Interviewer: The target is a DUF956 family protein from Lactococcus sp. NH2-7C: MELTAAASALIGAAVSGKLELGDEGFVFHYGKQNGGSSLFFAWSEIDKLELSISFRGRLKKIFAVFVRGNVFRFTSDEVSPILKLMRERIGSSKMIRARNLFSPFVIFGK

The starting nanobody, numbered sequentially along its chain, is: EVQLVESGGGLVQAGGSLRLSCVASGITVDTAILAWYRQPPGNERDWVATIVFEKTFYADSVKGRFTVSRDNAKNTLYLQMNSLEPEDTATYYCWDQDNEIWGQGTLVTVSS

Designer: All structures and binding effects here are computed, not measured.

Interviewer: The first candidate changes the binder's Gln97 to Asn, in CDR3. The glutamine rests against target Arg58 and Leu59 and hydrogen-bonds to the Leu59 backbone. What happens?

Designer: Predicted affinity falls sharply, and the complex cannot be placed reliably. Asparagine keeps the amide but is one carbon shorter, probably too short to reach that backbone.

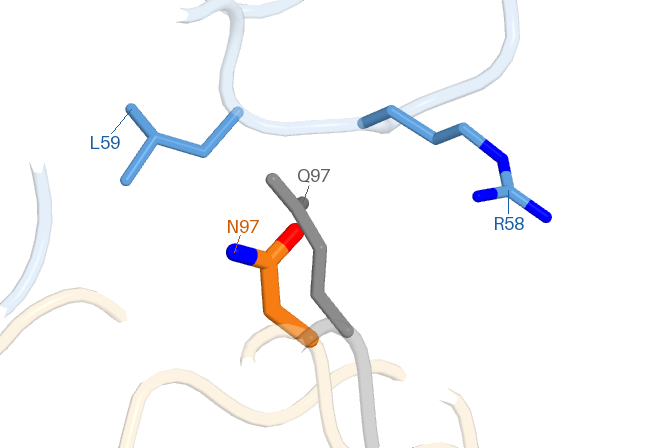
Gln97 to Asn beside target Arg58 and Leu59, with the old side chain gray, the new orange and target residues blue. The close-ups each come from a single predicted structure, whose polar contacts are dashed; a bond that most other predictions lack is treated as absent in the text.

Interviewer: What about Glu54 to Ile in CDR2? The glutamate forms a salt bridge with target Arg87 and a hydrogen bond with Ser92.

Designer: The calculation disfavors it, leaving the pose uncertain. Isoleucine's hydrocarbon side chain can make neither interaction, which likely explains the loss.

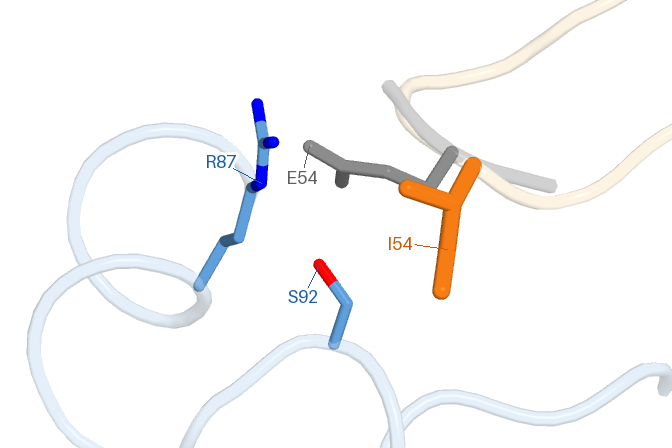
Glu54 to Ile near target Arg87 and Ser92.

Interviewer: And Val52 to His, where CDR2 meets target Leu51 and Leu59?

Designer: That is expected to be a much weaker binder, with no dependable pose. A larger, polar ring probably fits poorly between the leucines.

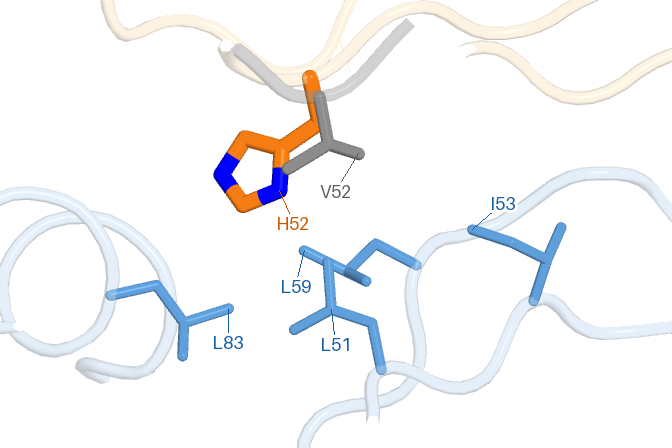
Val52 to His, overlaid on the earlier pose, with target Leu51, Ile53, Leu59 and Leu83.

Interviewer: Thr56 in CDR2 has no lasting contact with the target. How does Thr56 to Leu fare?

Designer: Predicted affinity rises, making this the running best. Leu56 forms a backbone hydrogen bond with target Arg97, although binder Thr31 loses touch with target Lys84 and binder Arg70 nears the like-charged target Arg87. The leucine side chain finds no partner, so it may act indirectly, through loop shape.

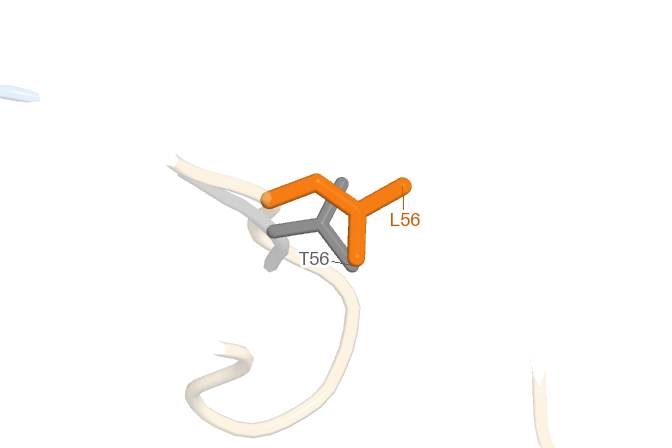
Thr56 to Leu, with no target residue close enough to draw.

Interviewer: Suppose we add Phe53 to Trp and Trp95 to Asp. The CDR2 phenylalanine nestles against target Leu83, Lys84, Arg87 and Met95, while the CDR3 tryptophan lies against target Arg58.

Designer: Predicted affinity barely moves, so neither is kept. Trp53 holds the same partners, and Asp95 forms a salt bridge with Arg58. Elsewhere, binder Asp30 loses its bridge to target Arg87, Ile33 its contact with target Ser80, and Leu56 its backbone bond. Gains and losses may cancel.

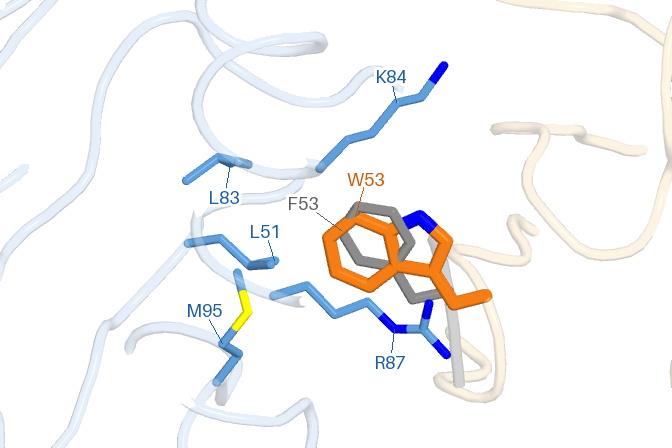
Phe53 to Trp among target Leu51, Leu83, Lys84, Arg87 and Met95.

Interviewer: What does Asp30 to Leu do in CDR1, where the aspartate pairs with target Arg87?

Designer: It is predicted to bind more weakly, in an uncertain position. The arginine presumably misses its negative partner.

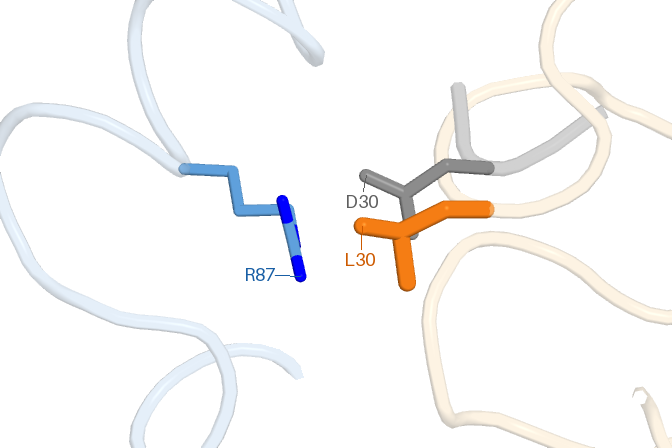
Asp30 to Leu beside target Arg87.

Interviewer: Take Lys55 to Arg with Phe57 to Tyr, both in CDR2. The lysine hydrogen-bonds to the target's Met95 backbone, and the phenylalanine touches target Leu51, Ile53 and Arg97.

Designer: The calculation favors the pair, and both join Leu56 in the running best. Arg55 bonds to the backbones of target Ser93 and Met95 and leans on Ile96, while Tyr57 keeps the ring's contacts. Binder Asp30 also gains a backbone hydrogen bond with target Arg87. The added contacts may help, but neither substitution can be credited alone.

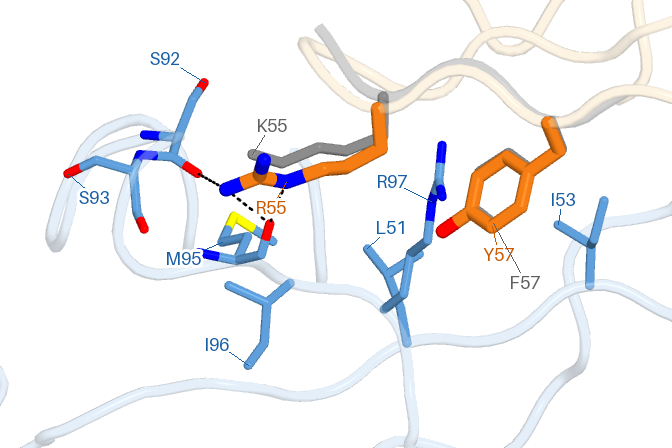
Lys55 to Arg and Phe57 to Tyr with target Leu51, Ile53, Ser92, Ser93, Met95, Ile96 and Arg97.

Interviewer: How about Asp30 to Tyr with Tyr57 to Lys? The aspartate holds target Arg87 by a salt bridge and a backbone bond, and the tyrosine covers target Leu51, Ile53 and Arg97.

Designer: Together they are expected to reduce affinity greatly, and no trustworthy pose emerges. Either could be responsible: one removes an acid, and the other swaps a ring for a positive charge near Arg97.

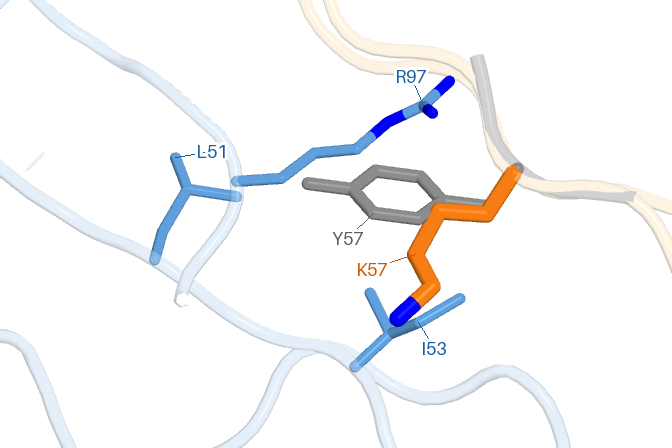
Tyr57 to Lys, overlaid on the earlier pose, with target Leu51, Ile53 and Arg97.

Interviewer: Consider Thr31 to Leu with Asp98 to Trp. The CDR1 threonine only grazes target Lys84 and Arg87. The CDR3 aspartate hydrogen-bonds to target Ser80 and pairs with Lys84.

Designer: Predicted affinity drops steeply, and the arrangement is unclear. Losing the aspartate's polar interactions is a plausible cause, though the leucine may contribute.

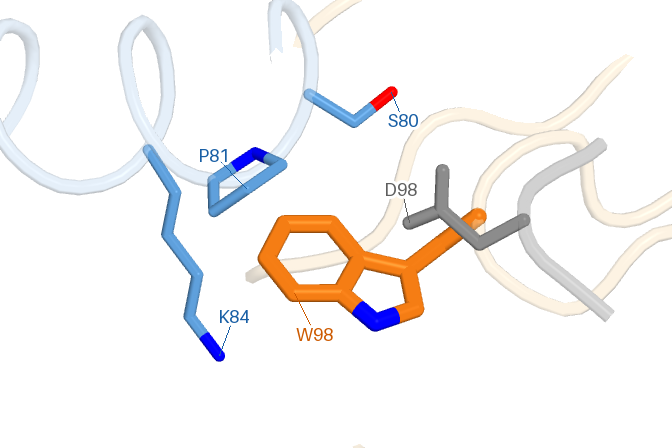
Asp98 to Trp near target Ser80, Pro81 and Lys84.

Interviewer: What if the binder has Gln97 to Phe, at its contact with target Arg58 and Leu59?

Designer: This is strongly disfavored by the calculation, with no settled pose. Phenylalanine cannot hydrogen-bond to the Leu59 backbone. Taken with the asparagine result, that suggests both reach and a polar tip matter.

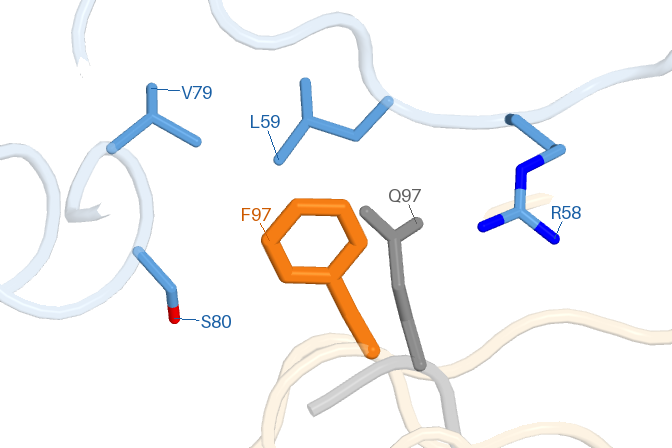
Gln97 to Phe among target Arg58, Leu59, Val79 and Ser80.

Interviewer: And Thr31 to Glu with Asp98 to Thr? The threonine skims target Lys84 and Arg87, and the aspartate engages Ser80 and Lys84.

Designer: A much weaker binder is expected, its placement unresolved. The new acid at 31 apparently cannot replace the one at 98, although the two effects cannot be separated.

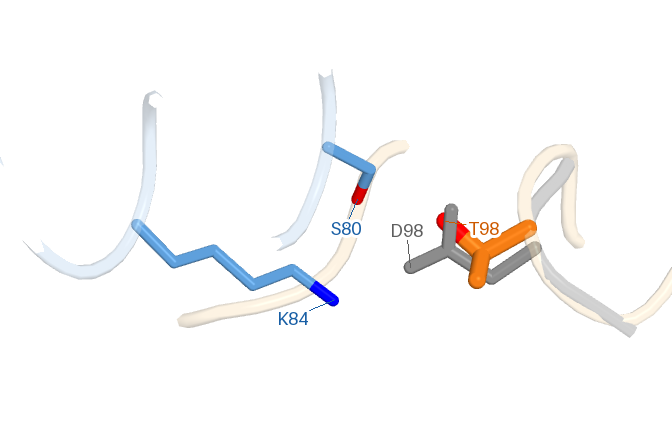
Asp98 to Thr, overlaid on the earlier pose, with target Ser80 and Lys84.

Interviewer: What comes of Tyr57 to Ile, replacing the ring against target Leu51, Ile53 and Arg97?

Designer: Predicted affinity falls a long way, and the pose becomes doubtful. Being hydrophobic seems insufficient here. A broad, flat ring probably spans those residues better than a branched chain.

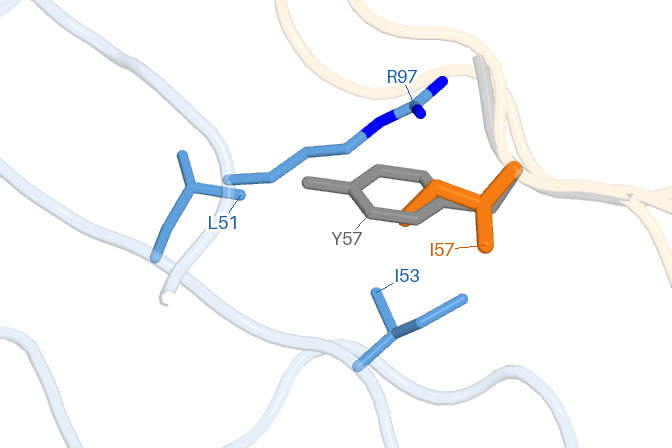
Tyr57 to Ile, overlaid on the earlier pose, with target Leu51, Ile53 and Arg97.

Interviewer: Now combine Asp30 to Tyr and Thr31 to Leu. The aspartate grips target Arg87, and the threonine brushes it and Lys84.

Designer: The combination is predicted to bind far more weakly. Tyr30 rests against Arg87 without the salt bridge or backbone bond, and Leu31 remains peripheral. The missing charge is the likelier cause, consistent with leucine at 30, though it is not isolated here.

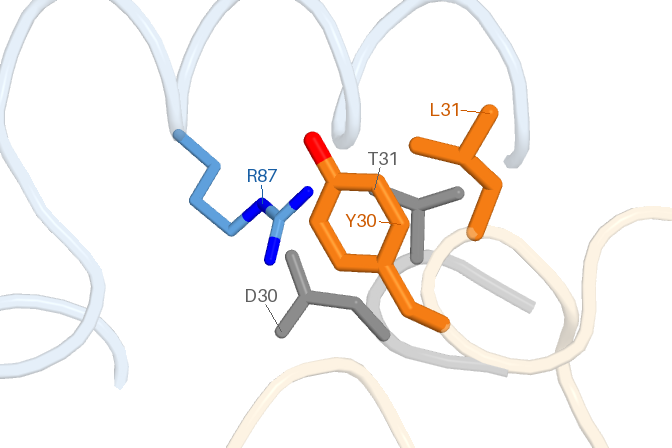
Asp30 to Tyr and Thr31 to Leu beside target Arg87.

Interviewer: What about Phe53 to Ser, amid target Leu83, Lys84, Arg87 and Met95?

Designer: The calculation heavily disfavors it and yields no reliable complex. Little serine probably leaves a gap that phenylalanine or tryptophan can fill.

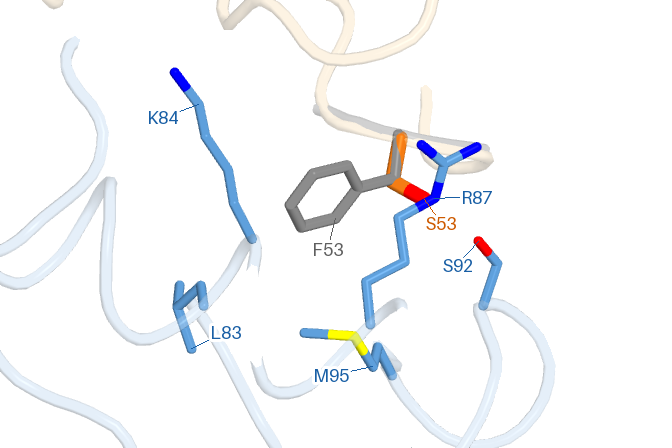
Phe53 to Ser, overlaid on the earlier pose, with target Leu83, Lys84, Arg87, Ser92 and Met95.

Interviewer: How does Arg55 to Val turn out? The arginine bonds to the target's Ser93 and Met95 backbones and touches Ile96.

Designer: It is predicted to bind much more tightly and becomes the running best. Val55 sits against target Met95, Ile96 and Arg97. Binder Val52 regains contact with target Leu59, and Tyr57 hydrogen-bonds to the target's Leu51 backbone. A compact, strand-favoring side chain may let CDR2 settle closer, while removing a positive charge near Arg97.

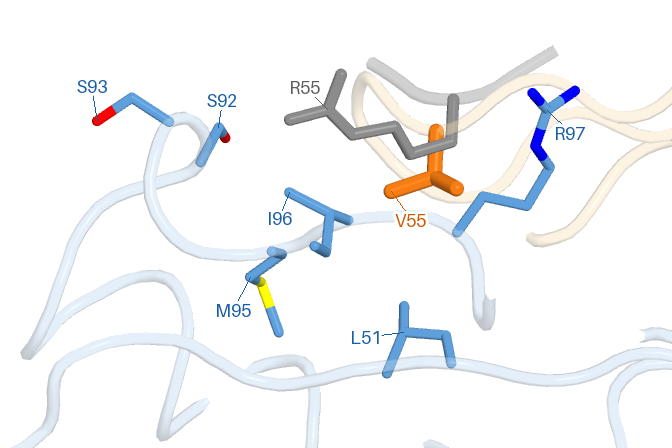
Arg55 to Val with target Leu51, Ser92, Ser93, Met95, Ile96 and Arg97.

Interviewer: And Thr28 to Asn, at a CDR1 position with no persistent target contact?

Designer: Predicted affinity is essentially unchanged, and threonine stays. Asparagine finds no stable partner either, which probably explains the indifference.

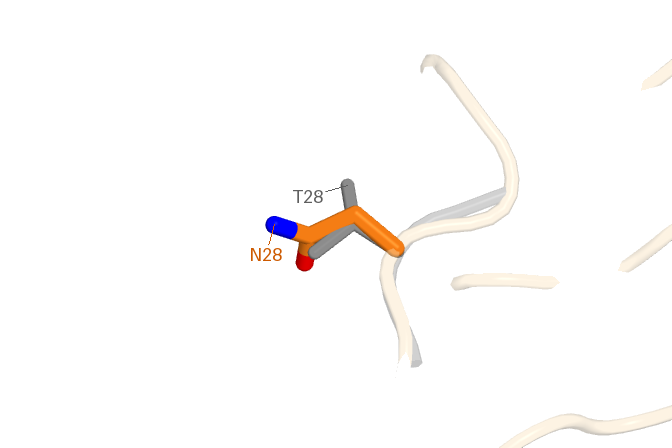
Thr28 to Asn, with no target residue close enough to draw.

Interviewer: What follows from Glu100 to Gly in CDR3, where the glutamate forms a salt bridge with target Arg58?

Designer: The calculation has no clear preference, so glutamate remains. Glycine gives up the contact, suggesting this bridge adds little, perhaps because binder Trp95 and Gln97 also engage Arg58.

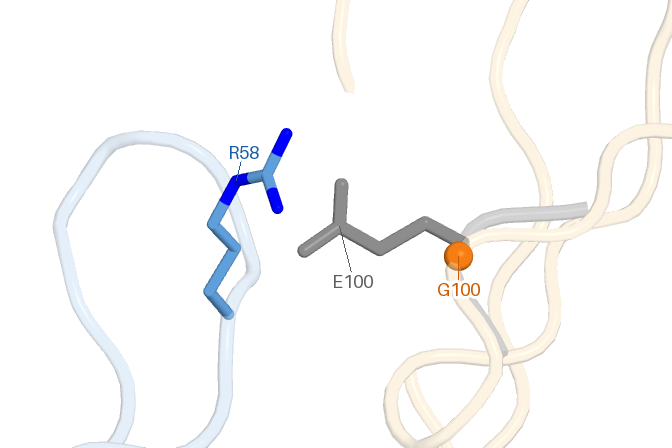
Glu100 to Gly beside target Arg58.

Interviewer: And Thr50 to Tyr in CDR2? The threonine hydrogen-bonds to the target's Gly57 backbone.

Designer: That is expected to reduce affinity severely, with the pose left in doubt. Tyrosine's hydroxyl lies much farther out, and its ring probably crowds the target loop.

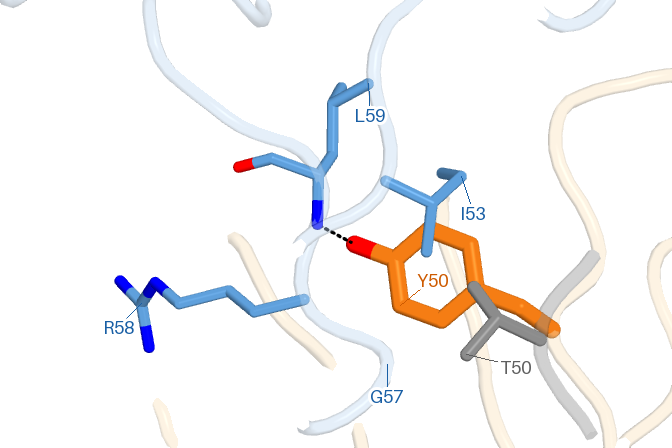
Thr50 to Tyr near target Ile53, Gly57, Arg58 and Leu59.

Interviewer: Which design comes out best overall?

Designer: The one carrying Lys55 to Val, Thr56 to Leu and Phe57 to Tyr. It has a confidently modelled interface and is predicted to bind far more tightly than the start: EVQLVESGGGLVQAGGSLRLSCVASGITVDTAILAWYRQPPGNERDWVATIVFEVLYYADSVKGRFTVSRDNAKNTLYLQMNSLEPEDTATYYCWDQDNEIWGQGTLVTVSS

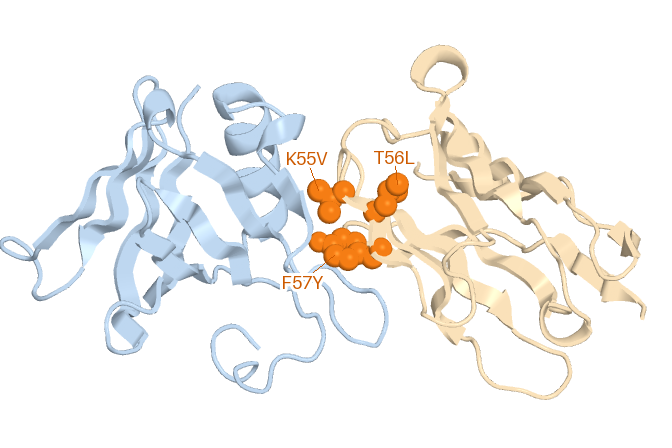
The final complex, target pale blue and binder pale orange, with side chains that differ from the start as orange spheres.

Interviewer: So what does this target want from a binder?

Designer: The predictions favor close hydrophobic packing in CDR2: compact valines at 52 and 55, and aromatic rings at 53 and 57, against target Leu51, Ile53, Leu59, Leu83 and the Met95 to Arg97 strand. Leucine is favored at 56, perhaps indirectly.

They also favor acids at binder 30 and 54 facing target Arg87, and probably at 98 facing Lys84. Binder Thr50 and Gln97 supply well-fitted hydrogen bonds to the backbone of the target's Gly57 to Leu59 loop. Framework Tyr37 and Trp47 also contact the target around Arg56 but are untested, while binder positions 28 and 100 appear tolerant.

The predictions argue against removing the acids at 30, 54 or 98, losing either ring, adding bulk at 50 or 52, changing Gln97's reach or polarity, and keeping a long, positive side chain at 55.